The target is a bacterial protein-tyrosine-phosphatase.

Target sequence: MEAHVTARGTILFVCSGNTCRSPLAAALAAARWEGRPPCASAGLDAVPGCPATAESCDQARDRGLDLSRHRSRPLDAALLLGADWVLLMTPDQLARFRARFPGHAGRVGLLGLPGVDLASSVDTAAGVDAGAAETVDDPYRAGTTTAYARMADQVERLVAAWTAELRGRNAP

Starting minibinder: SEEAILEEKRRELERALPLKLDAARRGEESRSRLRAKLRMAMEFFREAGLAPRSPEAHEQLRELARILGMDDEFRRALER

Predicted complex (target, then binder):
Amino acid sequence: MEAHVTARGTILFVCSGNTCRSPLAAALAAARWEGRPPCASAGLDAVPGCPATAESCDQARDRGLDLSRHRSRPLDAALLLGADWVLLMTPDQLARFRARFPGHAGRVGLLGLPGVDLASSVDTAAGVDAGAAETVDDPYRAGTTTAYARMADQVERLVAAWTAELRGRNAP
Amino acid sequence: SEEAILEEKRRELERALPLKLDAARRGEESRSRLRAKLRMAMEFFREAGLAPRSPEAHEQLRELARILGMDDEFRRALER
């Protein structure tokens, strides 16, 4: 019972701006996990206080979720203290995270590489290849409904895969 | 607006603290990892004003610091 989904903190979804990908990922995860563990999001380059993009709000709404109260926020050490996992969207973001927070010793991964803890990996030769991750590309550059819908479907599938990994890791 | 974001972050930390304390007590998260996370956060708290406000959360953070052998660092960071 206590071992199957005992969270060690928040599952923290991180992208650059905290307006497109990570807010949607956190909302999808929170809904699937019914708030256990807690989920949150932040950005490596976030300007504080920006709403989620209209397109991400639309994708959330299509899935029964509401992002209208989301406000972007920069990632910091206080959020990291509370985190169990930090999940980045791209290998470039992972590299930037490591450079920004070199002392972070918690679990770190890529959303596109479910279940793999990359915190202790110094390079790709550690038997873990971040380049094998399914990259969650920023839909903002294309700016199309199709790009956002594709990103949302991708994130939803990856969150489901993380659910399985988190349940398996907390099982006997 | 920025004040509201800081308050939201503070509340999130307060929600996570019992989980961290439980993990530390049960040995589920490495003591060295938790010490590193706490040190990083304490260096940040004074600068950003993100220290827990509630007496309960403050006590939970102090107890975590005690378990991790960081009492002196905690006092310097959050008390004087």

The structures here are computed, so every effect on binding is a prediction, not a measurement.

## Step 1: K9A

Binder K9, in helix 1, lies against target R73 and L79, salt-bridges to D76 and hydrogen-bonds to the P74 backbone. What happens when it becomes alanine?

Prediction: The modelled interface improves greatly, and K9A enters the template, the best design so far. A9 only grazes R73, D76 and L79. Elsewhere, binder R15 reaches target P38, while binder R33, M40 and L50 lose target D117, H104 and A78, respectively. The contacts do not explain the gain, though lysine may have been awkward beside positive R73.

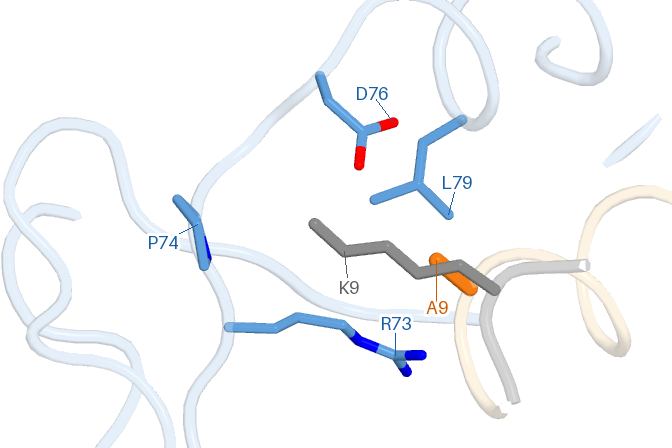
K9A near target R73, P74, D76 and L79, with the old side chain gray, the new orange and target residues blue. Here and below, any dashes link polar atoms that lie close in one sampled model; a bond that most other predictions lack is treated as absent in the text.

## Step 2: M40F

Binder M40, in helix 2, touches target A77, F101 and G103. How does phenylalanine compare?

Prediction: M40F comes out behind. The ring keeps A77 and F101 but loses G103, perhaps because it cannot follow the surface as flexible methionine does.

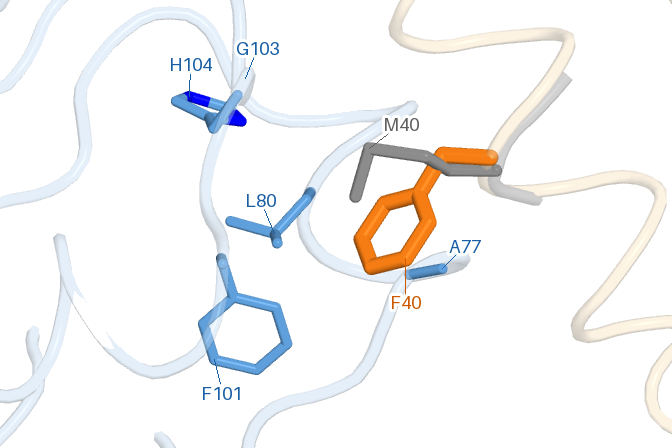
M40F near target A77, F101 and G103.

## Step 3: E28L and K37D

The backbone of binder loop residue E28 hydrogen-bonds to target R8. Binder K37, in helix 2, touches target L81 and H104 and hydrogen-bonds to the A83 backbone. What do leucine and aspartate do here?

Prediction: Affinity is predicted to fall steeply, with no reliable placement of the binder. Short, negative aspartate probably cannot replace lysine's bond to a backbone carbonyl, although either mutation could contribute.

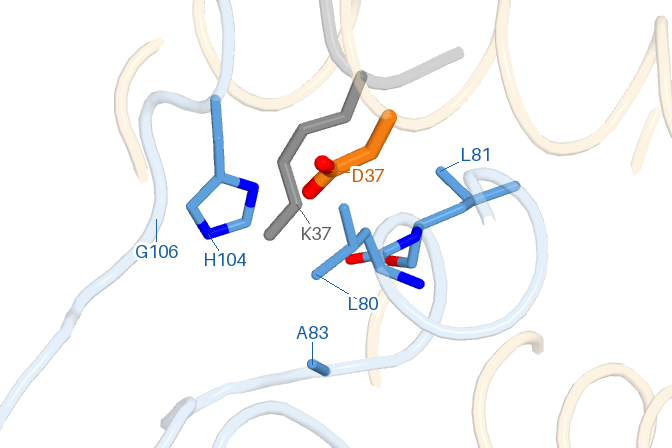
K37D overlaid on the template's pose, near target L81, A83 and H104.

## Step 4: L13K and L19A

In helix 1, binder L13 meets target L81, and binder L19 meets target G9 and P38. What follows from making one charged and the other small?

Prediction: The pair is computed to be strongly unfavorable, and the docking becomes uncertain. Both mutations plausibly weaken nonpolar contacts, but their effects cannot be separated.

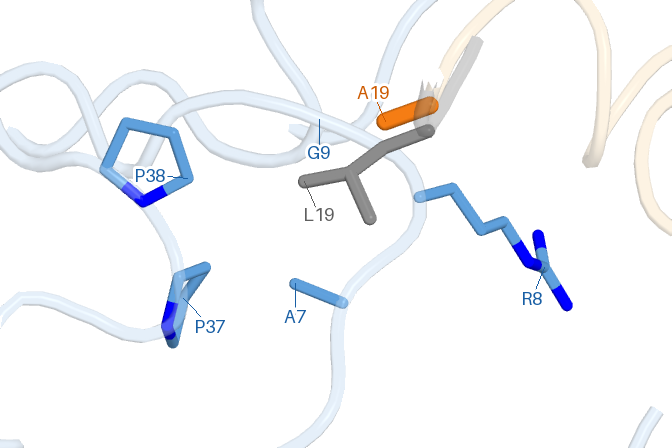
L19A overlaid on the template's pose, near target G9 and P38.

## Step 5: E28R and F45V

Binder E28 sits against target R8, and binder F45, in helix 2, covers target A78. How do arginine and valine fare?

Prediction: They come out far behind, with no dependable binding geometry. Arginine may repel R8, valine may fall short of A78, or both.

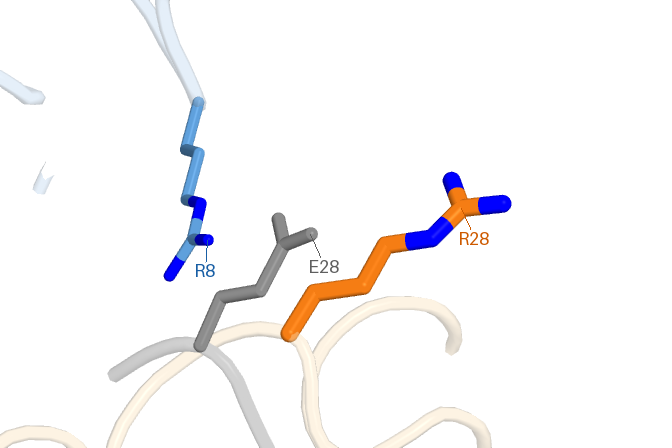
E28R near target R8.

## Step 6: E12I and F44A

Binder E12, in helix 1, touches target A40 and salt-bridges to R73. Binder F44, in helix 2, spans target D76, A77 and A78. What comes of replacing the charge and the ring?

Prediction: Affinity is predicted to rise sharply, and both mutations join the template. I12 contacts A40, R73 and now L79, while A44 merely brushes A77 and A78. Binder L50 gains target D76 and A78, and binder K37 loses target H104. Isoleucine probably suits the nonpolar patch, and alanine may make room for L50, but this step cannot divide the credit.

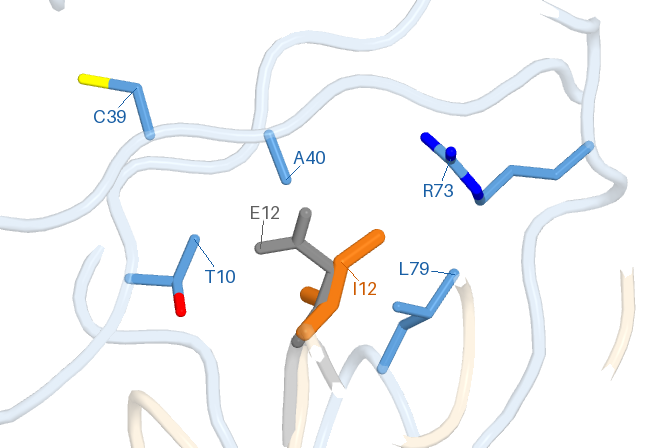
E12I near target A40, R73 and L79.

## Step 7: L64Q

Binder L64, in helix 3, has only a glancing contact with target L81. What does polar glutamine do there?

Prediction: The modelled interface deteriorates severely, leaving the binder's position unresolved. So small a contact hardly explains this; leucine may instead help hold the binder's helices together.

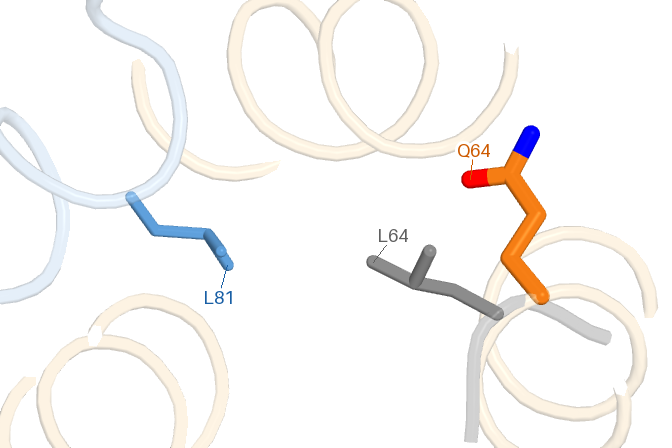
L64Q overlaid on the template's pose, near target L81.

## Step 8: E28L and M40F

Binder E28 bonds through its backbone to target R8, and binder M40 now touches target A77 and G103. What if both become more hydrophobic?

Prediction: The variant falls behind the template. L28 keeps the backbone bond, which needs no particular side chain, and also leans against R8. F40 trades G103 for F101, a possible source of the loss.

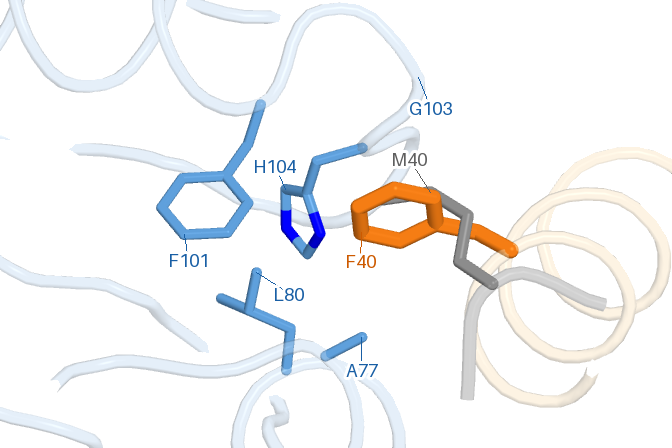
M40F near target A77, F101 and G103.

## Step 9: I12T

Binder I12 rests against target A40, R73 and L79. How does smaller, polar threonine compare?

Prediction: I12T is computed to be unfavorable. T12 hydrogen-bonds to R73 and keeps L79 but loses A40. Nonpolar coverage seems to be worth more here than a polar bond.

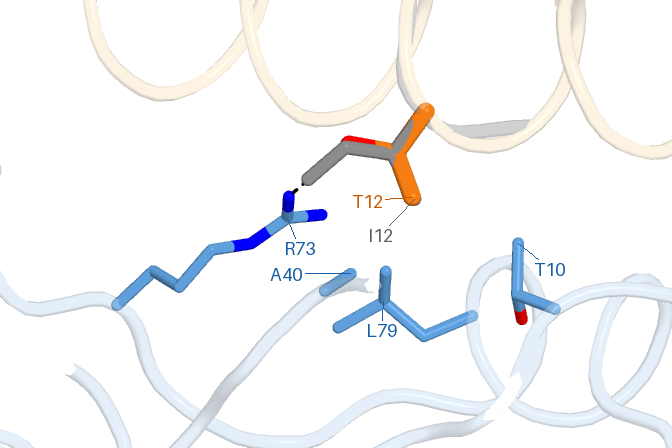
I12T near target A40, R73 and L79.

## Step 10: L19M and M40F

Binder L19 contacts target R8, G9 and P38, and binder M40 contacts target A77 and G103. What happens when both change shape but stay nonpolar?

Prediction: Modelled affinity drops a long way. M19 keeps the same partners, F40 exchanges G103 for F101, and binder R33 gains target G106. The ring is a suspect, but these modest shifts do not explain so large a loss.

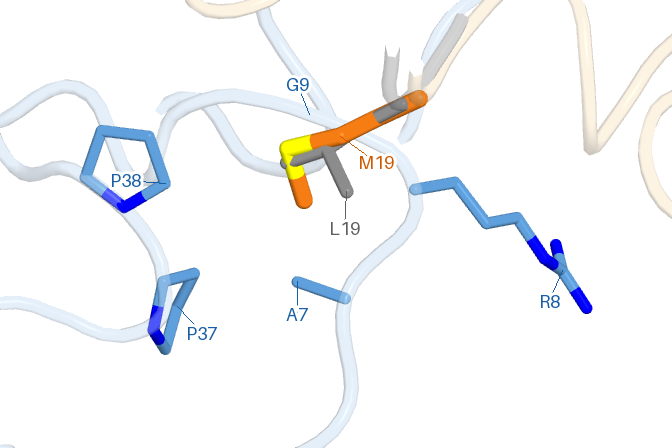
L19M near target R8, G9 and P38.

## Step 11: M40F and A44F

Binder M40 lies against target A77 and G103; one turn along, binder A44 skims target A77 and A78. What do two neighboring rings do?

Prediction: The modelled interface deteriorates markedly. F44 regains D76, A77 and A78, but F40 holds only A77. Binder F45 and L50 both lose target A78, and L50 also loses D76, suggesting that the added bulk displaces them.

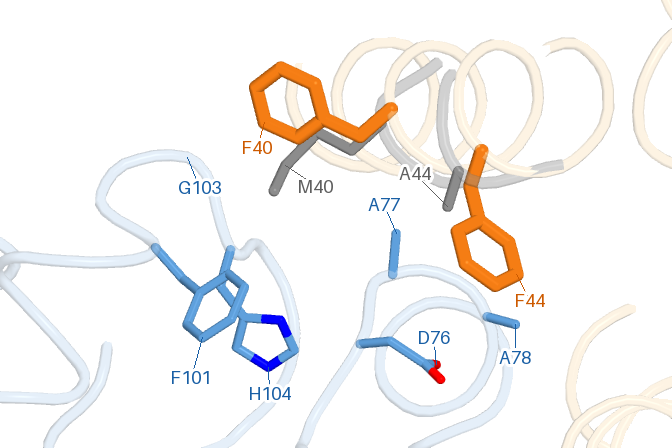
M40F and A44F near target D76, A77, A78 and G103.

## Step 12: I5M and M40F

Binder I5, early in helix 1, touches target loop residues P48 and G49, while binder M40 touches target A77 and G103. How does methionine at 5 fare alongside phenylalanine at 40?

Prediction: This pair lands far behind. M5 keeps P48 but swaps G49 for R73, and F40 swaps G103 for F101. Both may fit less snugly, though methionine's own effect is unknown.

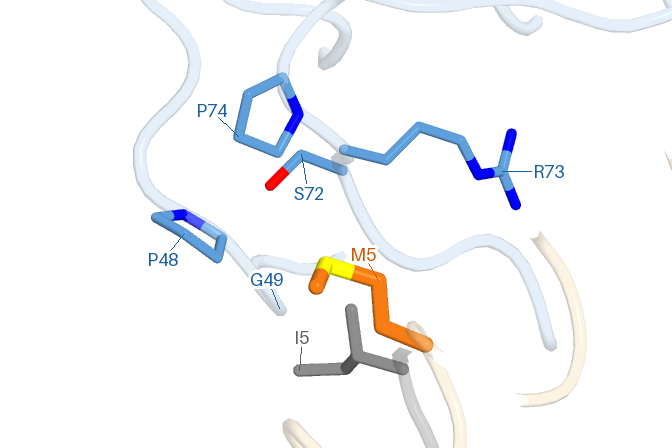
I5M near target P48, G49 and R73.

## Step 13: L19M and A44F

Binder L19 meets target R8, G9 and P38, and binder A44 sits lightly by target A77 and A78. What results with methionine at 19 and the original ring at 44?

Prediction: The combination is computed to be unfavorable. M19 adds target A7, F44 covers D76 through A78, and binder K37 recovers target H104. Yet binder L50 again loses D76 and A78, supporting the idea that F44 competes with it.

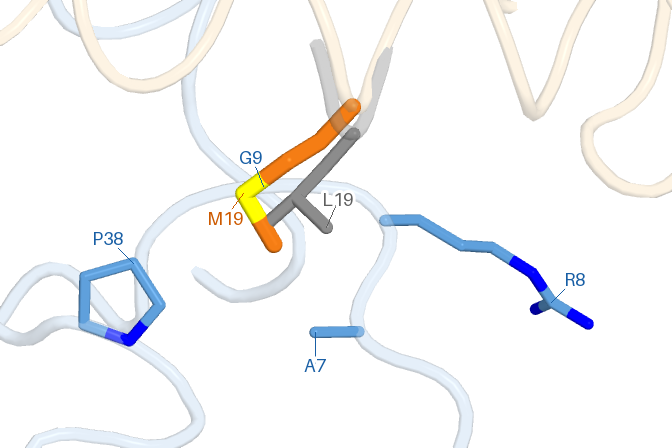
L19M near target A7, R8, G9 and P38.

## Step 14: A41L

Binder A41, in helix 2, faces target L81. What does a larger nonpolar side chain bring?

Prediction: The computed affinity falls substantially. L41 reaches A77 and A78 as well as L81, and binder L13 gains A78, but binder F45 loses it. Leucine probably crowds a spot that alanine already fills.

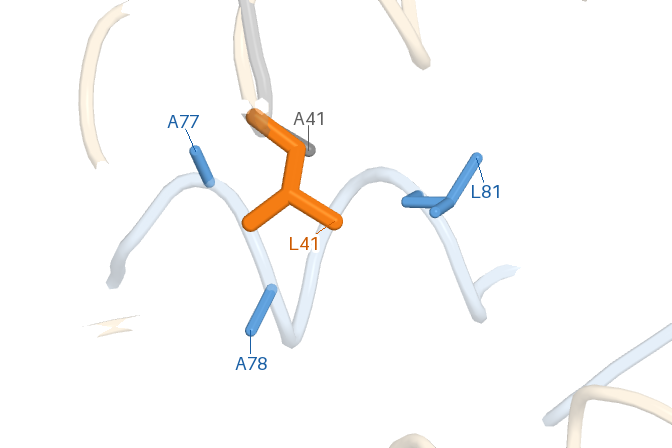
A41L near target A77, A78 and L81.

## Step 15: L19G and A41L

Binder L19 covers target R8, G9 and P38, and binder A41 adjoins target L81. What if one shrinks while the other grows?

Prediction: The variant comes out far behind, without a trustworthy docked arrangement. A41L is already costly alone, and glycine may add to that by removing contacts and loosening helix 1.

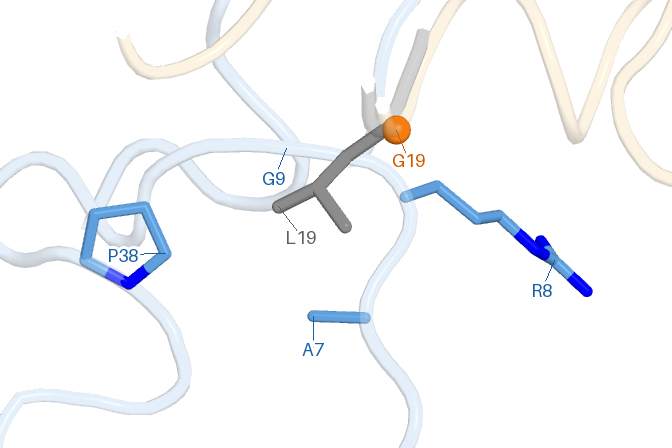
L19G overlaid on the template's pose, near target R8, G9 and P38.

## Step 16: M40F

Binder M40 touches target A77 and G103. How does M40F behave alone, now that the template carries I12 and A44?

Prediction: It is computed to be strongly unfavorable, more so than in step 2. F40 gains F101 and loses G103, again suggesting a poorer fit. This mutation could therefore account for the losses in steps 8, 10, 11 and 12, leaving its partners there hard to judge.

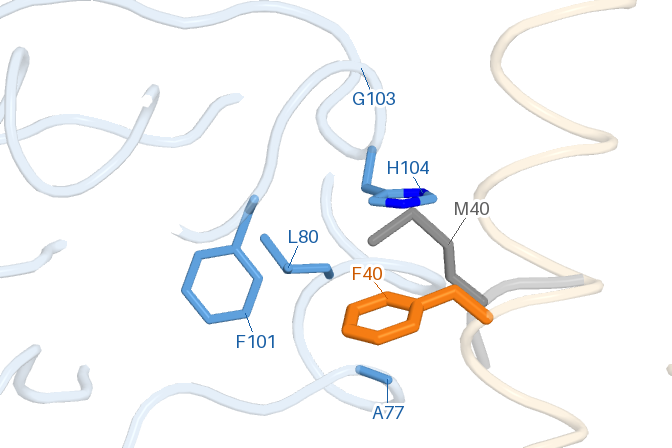
M40F near target A77, F101 and G103.

## Step 17: E29D and K37W

Binder loop residue E29 just reaches target R8. Binder K37 lies along target L81 and bonds to the A83 backbone. What do a shorter acid and a bulky aromatic do?

Prediction: The modelled interface deteriorates badly, and no clear binding mode emerges. Tryptophan likely cannot reproduce lysine's slender reach to A83, though E29D may also matter.

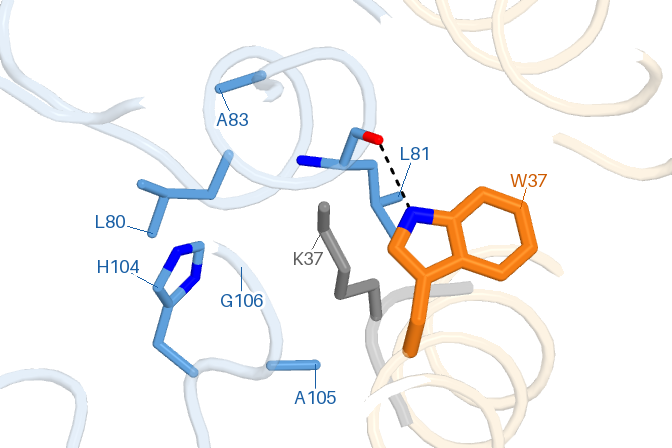
K37W near target L81, A83 and H104.

## Step 18: K20D and M40H

Binder K20, in helix 1, touches target G82 and hydrogen-bonds to the R8 and A83 backbones. Binder M40 contacts target A77 and G103. How do aspartate and histidine fare?

Prediction: Affinity is predicted to fall heavily, and the binder cannot be placed with confidence. Aspartate cannot donate lysine's hydrogen bonds, and histidine puts a polar ring against nonpolar A77; either could be responsible.

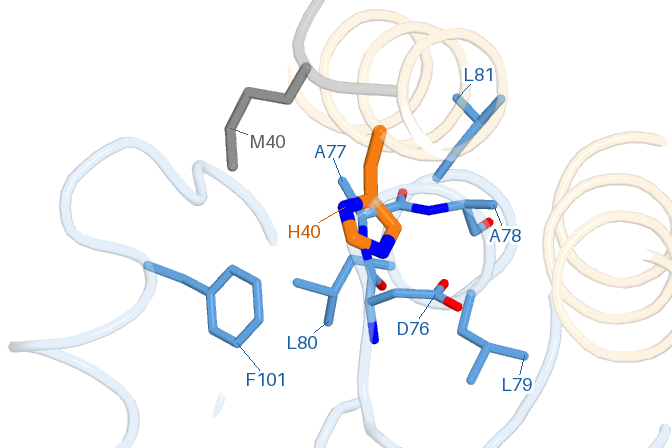
M40H overlaid on the template's pose, near target A77 and F101.

## What this target wants

The best design is the template from step 6, carrying K9A, E12I and F44A. It has a confidently modelled interface and comes out far ahead of the start in the prediction.

Final sequence: SEEAILEEARRILERALPLKLDAARRGEESRSRLRAKLRMAMEAFREAGLAPRSPEAHEQLRELARILGMDDEFRRALER

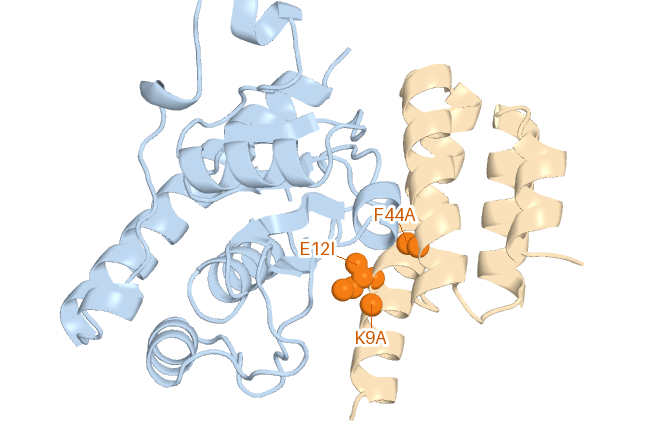
The final complex, with the target pale blue, the binder pale orange and the changed side chains as orange spheres.

The predictions favor a close nonpolar fit around the target helix from A77 to G82. Binder L13, L38 and A41 surround target L81, binder F45 and L50 cover target A78, and flexible binder M40 meets target A77. Along helix 1, binder I12 suits target A40 and L79, while binder I5 and L19 cover target loops at P48 and P38.

Binder K20 and K37 supply long hydrogen-bond donors to the target backbone, and the binder's backbone at 28 holds target R8. Keeping these lysines looks prudent, although they were only changed alongside other residues.

The predictions also favor alanine at binder positions 9 and 41, probably also at 44, and leucine at 64. They argue against phenylalanine at 40, leucine at 41, threonine at 12 and glutamine at 64. In these models, an added contact or polar bond can cost more than it brings when it disturbs the surrounding fit.